Mutating a minibinder against a bacterial enzyme

The target was a bacterial catechol 2,3-dioxygenase-like lactoylglutathione lyase family enzyme.

Target sequence: MDYRLQVVTLSVGDVDRAAAFYIRRAGFTLDVDYHPAPGFRVVQLTPPGSSCSVQIGVGLTDAAPGSARATYLAVTDIEAAHRELTERGVEISAIRHKSPIDDWKGDWRPGTDPERRDYASLADFADPDGNAWAIQEIGFRPSQAAGGAEPHHTEPREGMTR

Starting binder sequence: MSRSRILKLEELPDGRVRVTARFDGEILEAEVFPPNAEEITKSGLPEEVRRKLLNVFQAYQRAKAQ

Structure prediction before any mutation:
Amino acid sequence: MDYRLQVVTLSVGDVDRAAAFYIRRAGFTLDVDYHPAPGFRVVQLTPPGSSCSVQIGVGLTDAAPGSARATYLAVTDIEAAHRELTERGVEISAIRHKSPIDDWKGDWRPGTDPERRDYASLADFADPDGNAWAIQEIGFRPSQAAGGAEPHHTEPREGMTR
Amino acid sequence: MSRSRILKLEELPDGRVRVTARFDGEILEAEVFPPNAEEITKSGLPEEVRRKLLNVFQAYQRAKAQ
Repeated sequence: MDYRLQVVTLSVGDVDRAAAFYIRRAGFTLDVDYHPAPGFRVVQLTPPGSSCSVQIGVGLTDAAPGSARATYLAVTDIEAAHRELTERGVEISAIRHKSPIDDWKGDWRPGTDPERRDYASLADFADPDGNAWAIQEIGFRPSQAAGGAEPHHTEPREGMTR
Repeated sequence: MSRSRILKLEELPDGRVRVTARFDGEILEAEVFPPNAEEITKSGLPEEVRRKLLNVFQAYQRAKAQ
């Protein structure tokens, strides 16, 4: 059986403020705003290209506002995504990468991973209530429009004789 | 890529829910009663619109069951 995340709930203190952030700054699409009763409201928002949506609202969850810590958005070009979010006014951290990538004790280095390895490069932002997000680069491919820089980038690397 | 948005959900006095949605640039309207999965499926609305409706109606039903 295949399982897909369909909807996840985030807790927010001010639904209108949070929705404005996700729509105008983070670039999520507004699916629906449903307010059938004074004690219940749900606003559903979908990240561009995602089949999973987030819901924020009133009476939707008992979690503390801003309590989410590790929600990841996979992106194929973290430099383009970082620029886009910055231009929309998201307070996003500088890009950093894990090196060495296979060492859980390894250090964070400034900037995008020079080898554009999957999972290596991250940046963080939060919504107005403090729900934490990360963008993480997965599946970067140089394209003709993006200037495919290395004709040999598909060659396995190096010094891995261990 | 989102092709749709629910623009308005209006509960009518008799319990029907009037749906106004935008899909591929066009405005669609439907009424569902009761607002459940069976009647939404029968509504003839596009699948993307029906999924968004079901998500929020189910969220409300779960909250009421608490």

All structures and binding outcomes described here were computed, and none was measured.

The first mutant changed Val56 to Met and Tyr60 to Leu in the binder's second helix, and it ranked far worse than the start. Val56 had nestled against the target's Val32, Tyr34 and Val42, while Tyr60 had lain against the target's Tyr34, Pro36 and Phe40. The mutant could not be placed reliably. Methionine may have crowded a snug site, or leucine may have covered too little of the aromatic patch. The start remained the current lead.

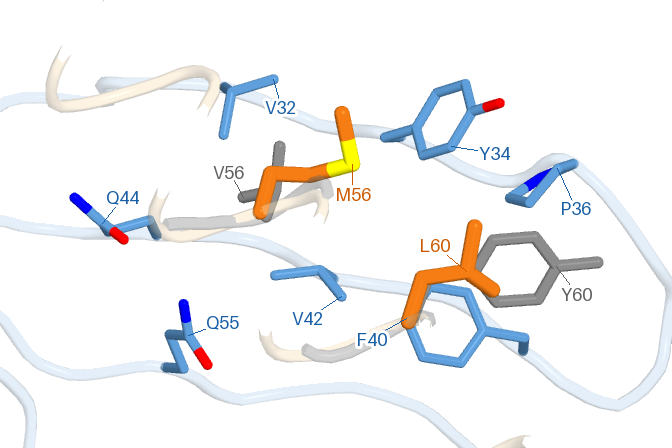
Val56 to Met and Tyr60 to Leu near the target's Val32, Tyr34 and Phe40, with old side chains gray, new ones orange and target residues blue. Each close-up shows one of several predicted models, with close polar atoms joined by dashes; the text follows the consensus of the predictions, so the two can differ.

Arg5 to Leu, Leu9 to Val, Arg51 to Lys and Tyr60 to Gln were together predicted to weaken binding greatly. On the binder's first strand, Arg5 had hydrogen-bonded to the backbone of the target's Leu30, and Leu9 had touched the target's Tyr34. No dependable complex emerged. A leucine side chain cannot make that bond and glutamine lacks tyrosine's ring, so several losses may have added up.

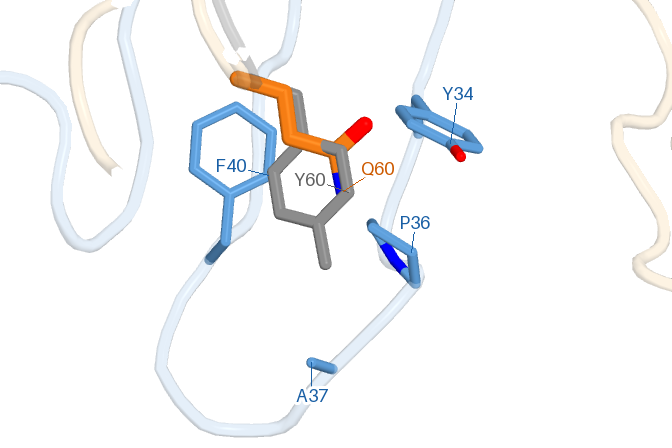
Tyr60 to Gln beside the target's Tyr34, Pro36, Ala37 and Phe40.

With Ser2 to Trp, Arg5 to His, Glu11 to Met and Val56 to Met, predicted affinity decreased sharply. The binder's small Ser2 had rested on the target's Thr29, where tryptophan might not fit, although the mutant's position was too uncertain to tell. Methionine at binder position 56 had now appeared in two poor mutants, but never alone.

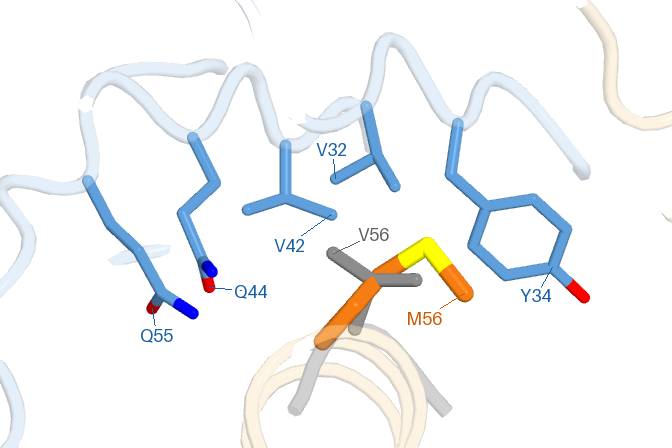
Val56 to Met among the target's Val32, Tyr34 and Val42.

Leu9 to Ile, on the binder's first strand, was predicted to strengthen binding. Both side chains leaned on the target's Tyr34, so that contact did not explain the gain. Isoleucine branches close to the backbone and generally suits strands, which may have steadied this one. This mutant became the current lead.

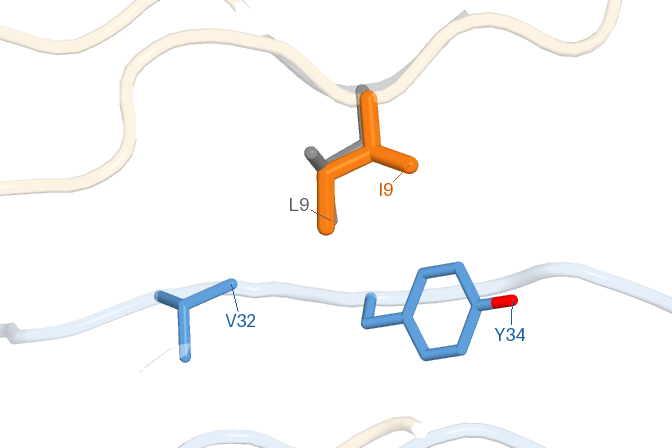
Leu9 to Ile next to the target's Val32 and Tyr34.

Lys52 to Leu and Phe57 to Ile, in the second helix, were predicted to be very harmful. Leucine still touched the target's Asp31 but could not keep lysine's salt bridge to it, and isoleucine lost phenylalanine's contact with the target's Tyr34. The binder's Ser2 and Tyr60 also slipped away from the target's Thr29 and Ala37, respectively. Either the charge pair or the aromatic contact could have mattered more.

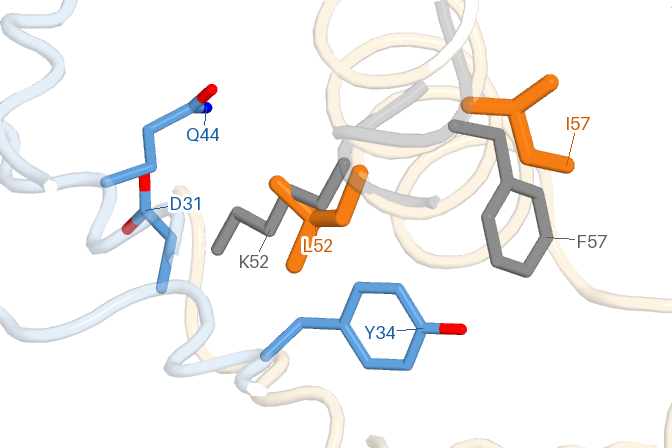
Lys52 to Leu and Phe57 to Ile with the target's Asp31, Tyr34 and Gln44.

A mutant combining Ile6 to Val, Ile9 to Phe, Ala59 to Ser and Tyr60 to Met ranked far worse than the current lead. The binder's Ile6 had paired backbone to backbone with the target's Asp31 while resting against the neighboring Val32. No trustworthy arrangement was found, perhaps because the nonpolar surfaces of both strand and helix had been reshaped at once.

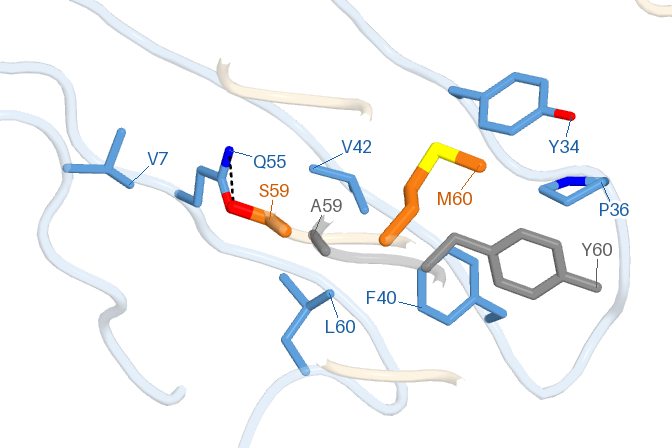
Tyr60 to Met and Ala59 to Ser near the target's Tyr34, Phe40 and Gln55.

Ala59 to Gly alone was predicted to weaken binding severely. The alanine had only grazed the target's Phe40, Gln55 and Leu60, yet without it the binder had no convincing placement. Glycine makes helices more flexible, so it may have loosened the segment that presented the binder's Val56 and Tyr60.

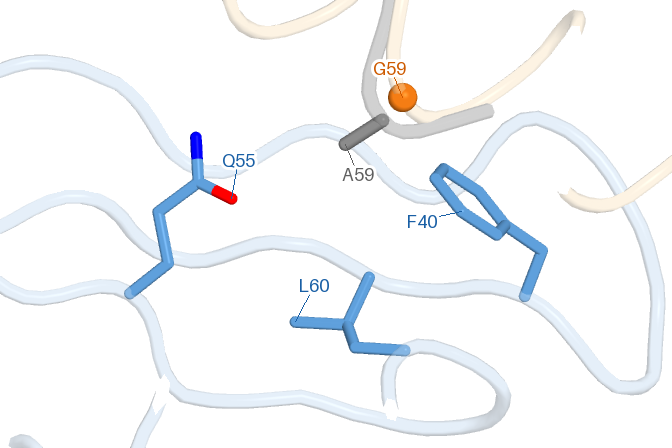
Ala59 to Gly facing the target's Phe40, Gln55 and Leu60.

Met1 to Gly, Lys8 to Ser, Asn36 to Asp and Glu39 to Ser came next, and predicted affinity increased. None of these binder positions held a lasting contact with the target before or after, so the contacts offered no explanation and no single mutation could be credited. All four joined Ile9 in the current lead.

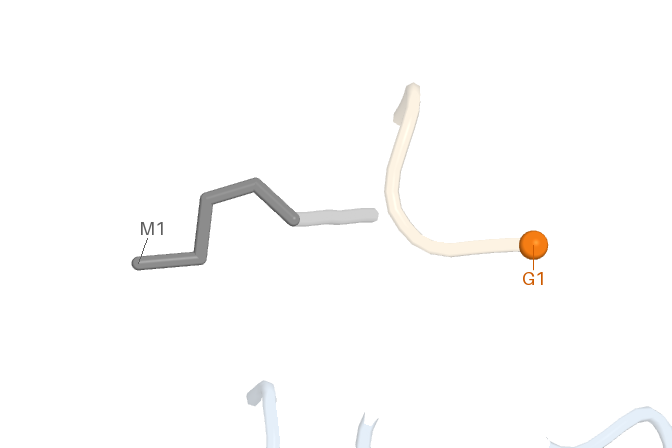
Met1 to Gly, with the old binder laid onto the new pose and no target residue close enough to draw.

Lys52 to Glu with Tyr60 to Glu ranked worse. Glu52 put a negative charge beside the target's Asp31, replacing a salt bridge with likely repulsion. Glu60 hydrogen-bonded to the target's Tyr34 and still touched its Phe40, but no longer reached its Pro36 or Ala37. New hydrogen bonds from the binder's Gly1 and Arg51 apparently did not compensate.

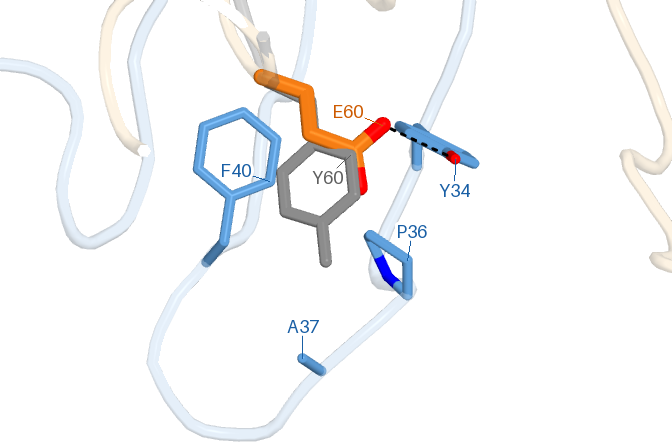
Tyr60 to Glu beside the target's Tyr34, Pro36, Ala37 and Phe40.

Lys42 to Arg in the binder's first helix and Gly44 to Pro in a loop were predicted to be harmless, though no help. Neither position engaged the target in either form, and the current lead was kept.

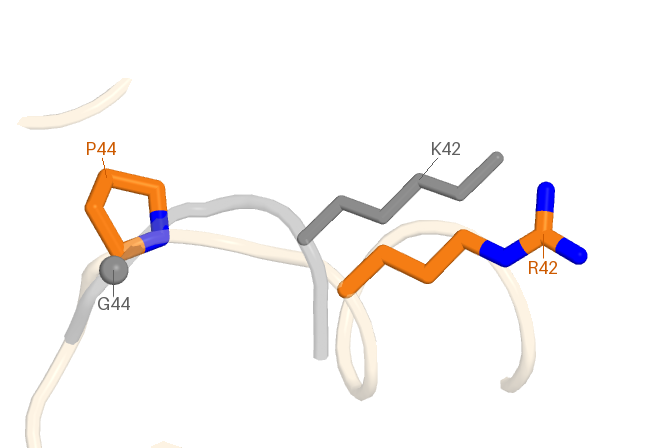
Lys42 to Arg and Gly44 to Pro, with no target residue in drawing range.

Glu11 to Asp, on the first strand, left predicted affinity about the same. The shorter acid brushed the target's Pro36, where glutamate had made no steady contact. So faint a touch seemed to add nothing, and the mutation was not kept.

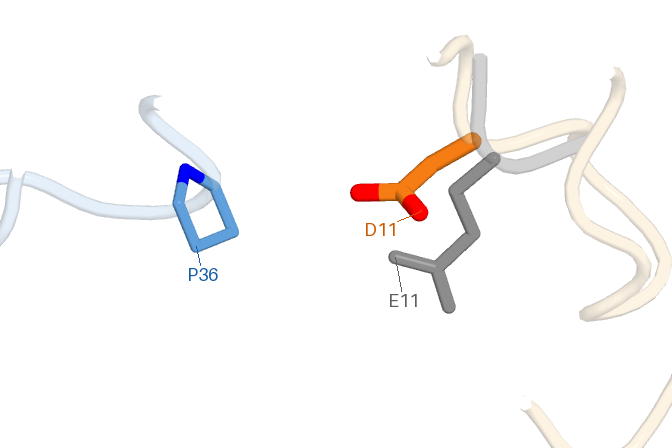
Glu11 to Asp near the target's Pro36.

Gly44 to Pro by itself ranked about level with the current lead, which stayed in place. The binder's loop again made no lasting contact with the target and appeared to tolerate both flexible glycine and rigid proline.

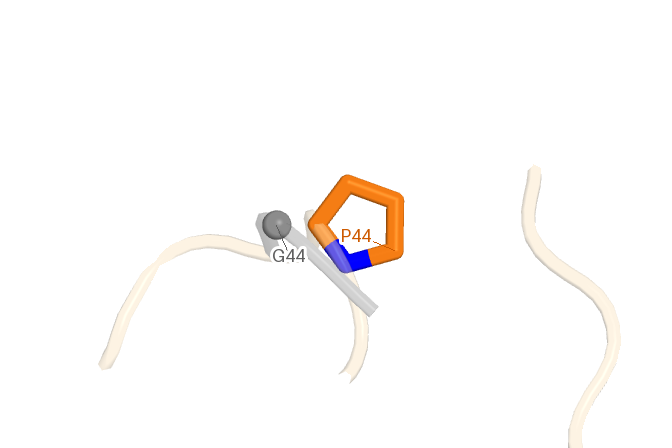
Gly44 to Pro, with no target residue near enough to show.

Tyr60 to Asp was predicted to be highly harmful. The tyrosine had spanned the target's Tyr34, Pro36, Ala37 and Phe40, whereas aspartate reached only Phe40. Because it came alone, this mutation gave direct evidence about binder position 60: a short, charged side chain seemed a poor substitute for a broad ring on this largely nonpolar patch.

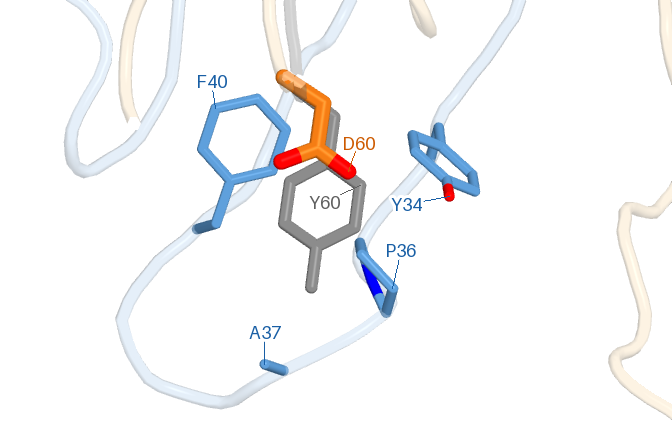
Tyr60 to Asp against the target's Tyr34, Pro36, Ala37 and Phe40.

When Ser4 to Asn was paired with Arg22 to Leu, predicted affinity decreased. Binder position 4 still just skimmed the target's Leu30, and position 22, on the second strand, stayed out of the interface. The binder's Arg5, however, gained contact with the target's Asp31 and lost its hydrogen bond to the Leu30 backbone, suggesting an indirect cost.

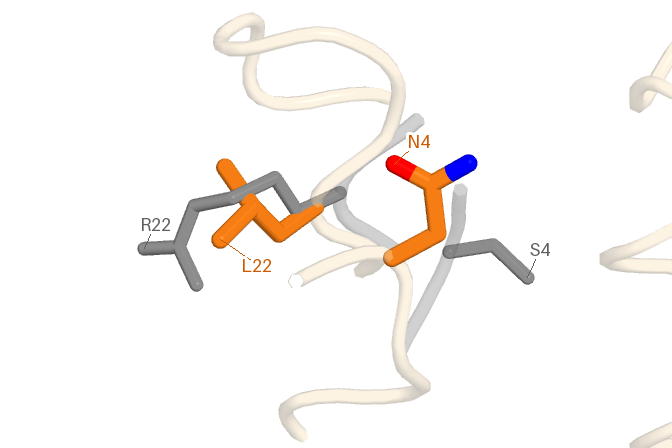
Ser4 to Asn and Arg22 to Leu, with no target residue close enough to draw.

Ile9 to Leu and Arg51 to Pro were predicted to weaken binding. Leu9 touched the target's Val32 as well as Tyr34, while Pro51 gave up a light contact with the target's Gln6. The binder's Arg5 and Ile6 lost their hydrogen bonds to the target's backbone. Leucine had already ranked below isoleucine at position 9, and proline may also have distorted the second helix.

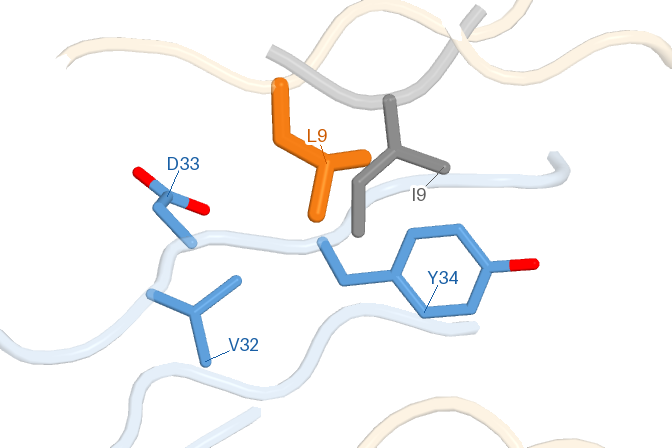
Ile9 to Leu alongside the target's Val32, Asp33 and Tyr34.

Lys52 to Ser and Asn55 to Ile made little difference to predicted affinity. The salt bridge to the target's Asp31 disappeared, as did Asn55's hydrogen bonds to the target's Gln6 and Gln44. In exchange, Ser52 bonded to that Gln44, Ile55 settled against that Gln6, and the binder's Gly1 and Arg51 gained hydrogen bonds. The old polar contacts thus seemed replaceable when others formed. The current lead was unchanged.

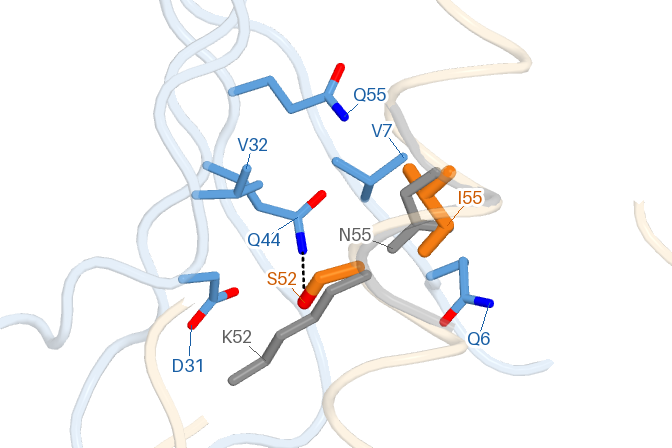
Asn55 to Ile and Lys52 to Ser among the target's Gln6, Asp31 and Gln44.

The combination of Arg5 to His, Ile9 to Thr, Arg51 to Lys and Ala59 to Leu ranked far worse. His5 kept the hydrogen bond to the target's Leu30, and Thr9 added one to the backbone of the target's His35. But the binder shifted: its Ile6 gained a backbone pairing with the target's Asp33, and its Asn55 lost hold of the target's Gln6 and Gln44. New bonds along the strand may have come at the helix's expense.

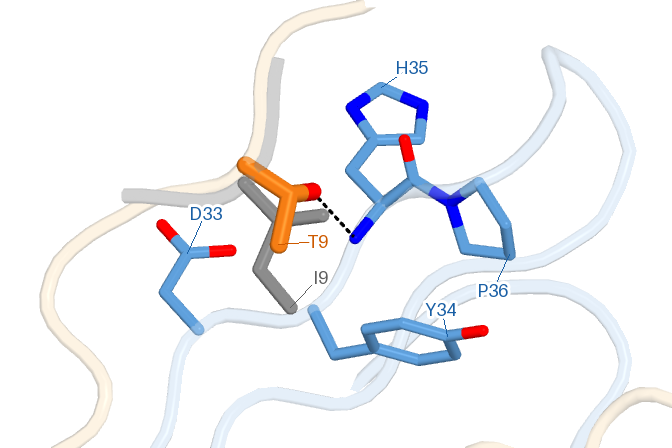
Ile9 to Thr near the target's Asp33, Tyr34 and His35, with the old binder laid onto the new pose.

Ser4 to Leu, Ile6 to Val, Glu29 to Pro and Arg51 to Pro brought a large decrease in predicted affinity. Val6 preserved isoleucine's contacts, and Leu4 met the target only lightly. Elsewhere, the binder's Arg5 lost its bond to the target's Leu30, and Asn55 fitted less closely against the target's Gln44. Proline lacks a backbone hydrogen-bond donor, so placing it in the third strand and second helix may have strained the fold.

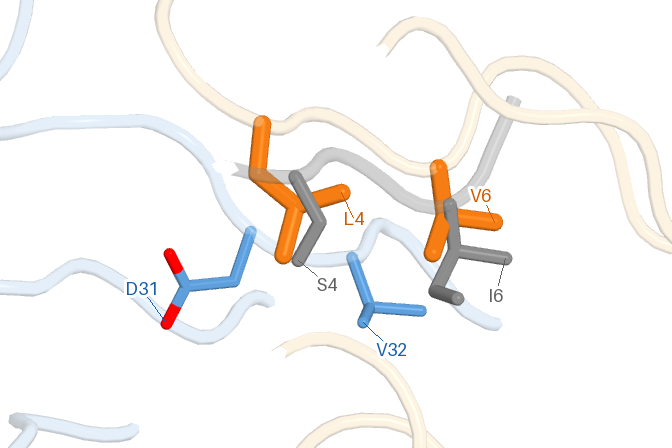
Ile6 to Val and Ser4 to Leu with the target's Asp31 and Val32.

Glu11 to Asp together with Ile40 to Val was predicted to be helpful. Neither binder position made steady contact with the target before or after, leaving the mechanism unclear. Since Asp11 alone had changed little, the gain probably involved Val40 in the first helix, by itself or with Asp11. Both were kept.

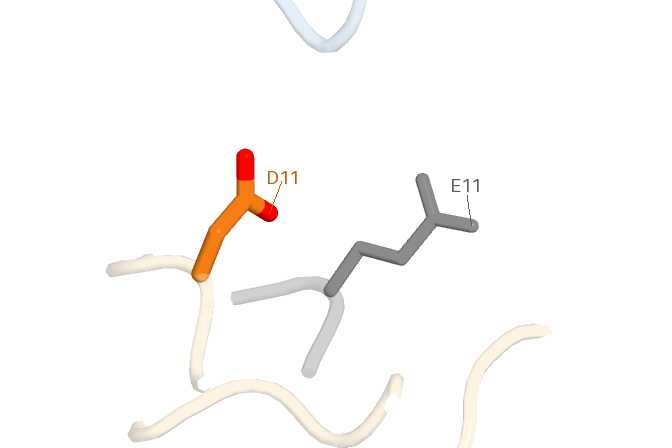
Glu11 to Asp, with no target residue near enough to show.

That last mutant was the best design overall and ranked far better than the start. It carried Met1 to Gly, Lys8 to Ser, Leu9 to Ile, Glu11 to Asp, Asn36 to Asp, Glu39 to Ser and Ile40 to Val.

Final binder sequence: GSRSRILSIEDLPDGRVRVTARFDGEILEAEVFPPDAESVTKSGLPEEVRRKLLNVFQAYQRAKAQ

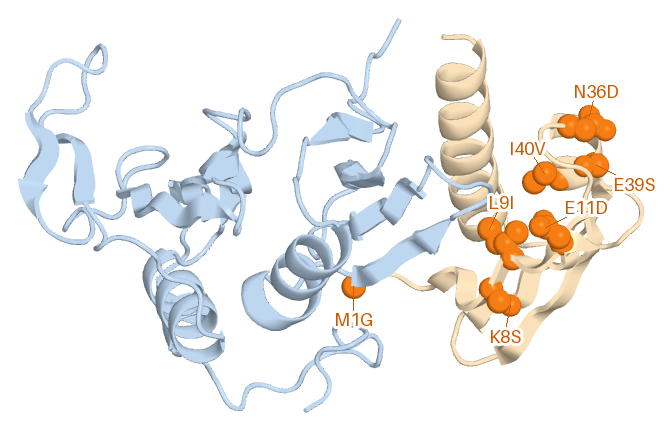
The whole final complex, with the target pale blue, the binder pale orange and side chains that differ from the start as orange spheres.

Against this target, the predictions favored a binder that gripped with a strand and a helix. On the strand, Arg5 and Ile6 hydrogen-bonded to the backbone of the target's Leu30 and Asp31, and isoleucine was preferred to leucine at position 9, against the target's Tyr34. On the helix, compact Val56, aromatic Phe57 and Tyr60, and small Ala63 covered the nonpolar surface around the target's Val32, Tyr34 and Phe40. Single mutations supported keeping Tyr60 and the helix-friendly Ala59. The binder's Lys52 and Asn55 supplied polar partners for the target's Asp31, Gln6 and Gln44, although serine and isoleucine together served about as well.

The predictions disfavored aspartate at binder position 60 and glycine at 59. Less certainly, because these came with other mutations, they disfavored other nonaromatic residues at 60, methionine at 56, glutamate or leucine at 52, isoleucine at 57, and proline within a strand or helix. The predicted gains came from keeping the main contacts, making one conservative change among them and altering positions outside the interface.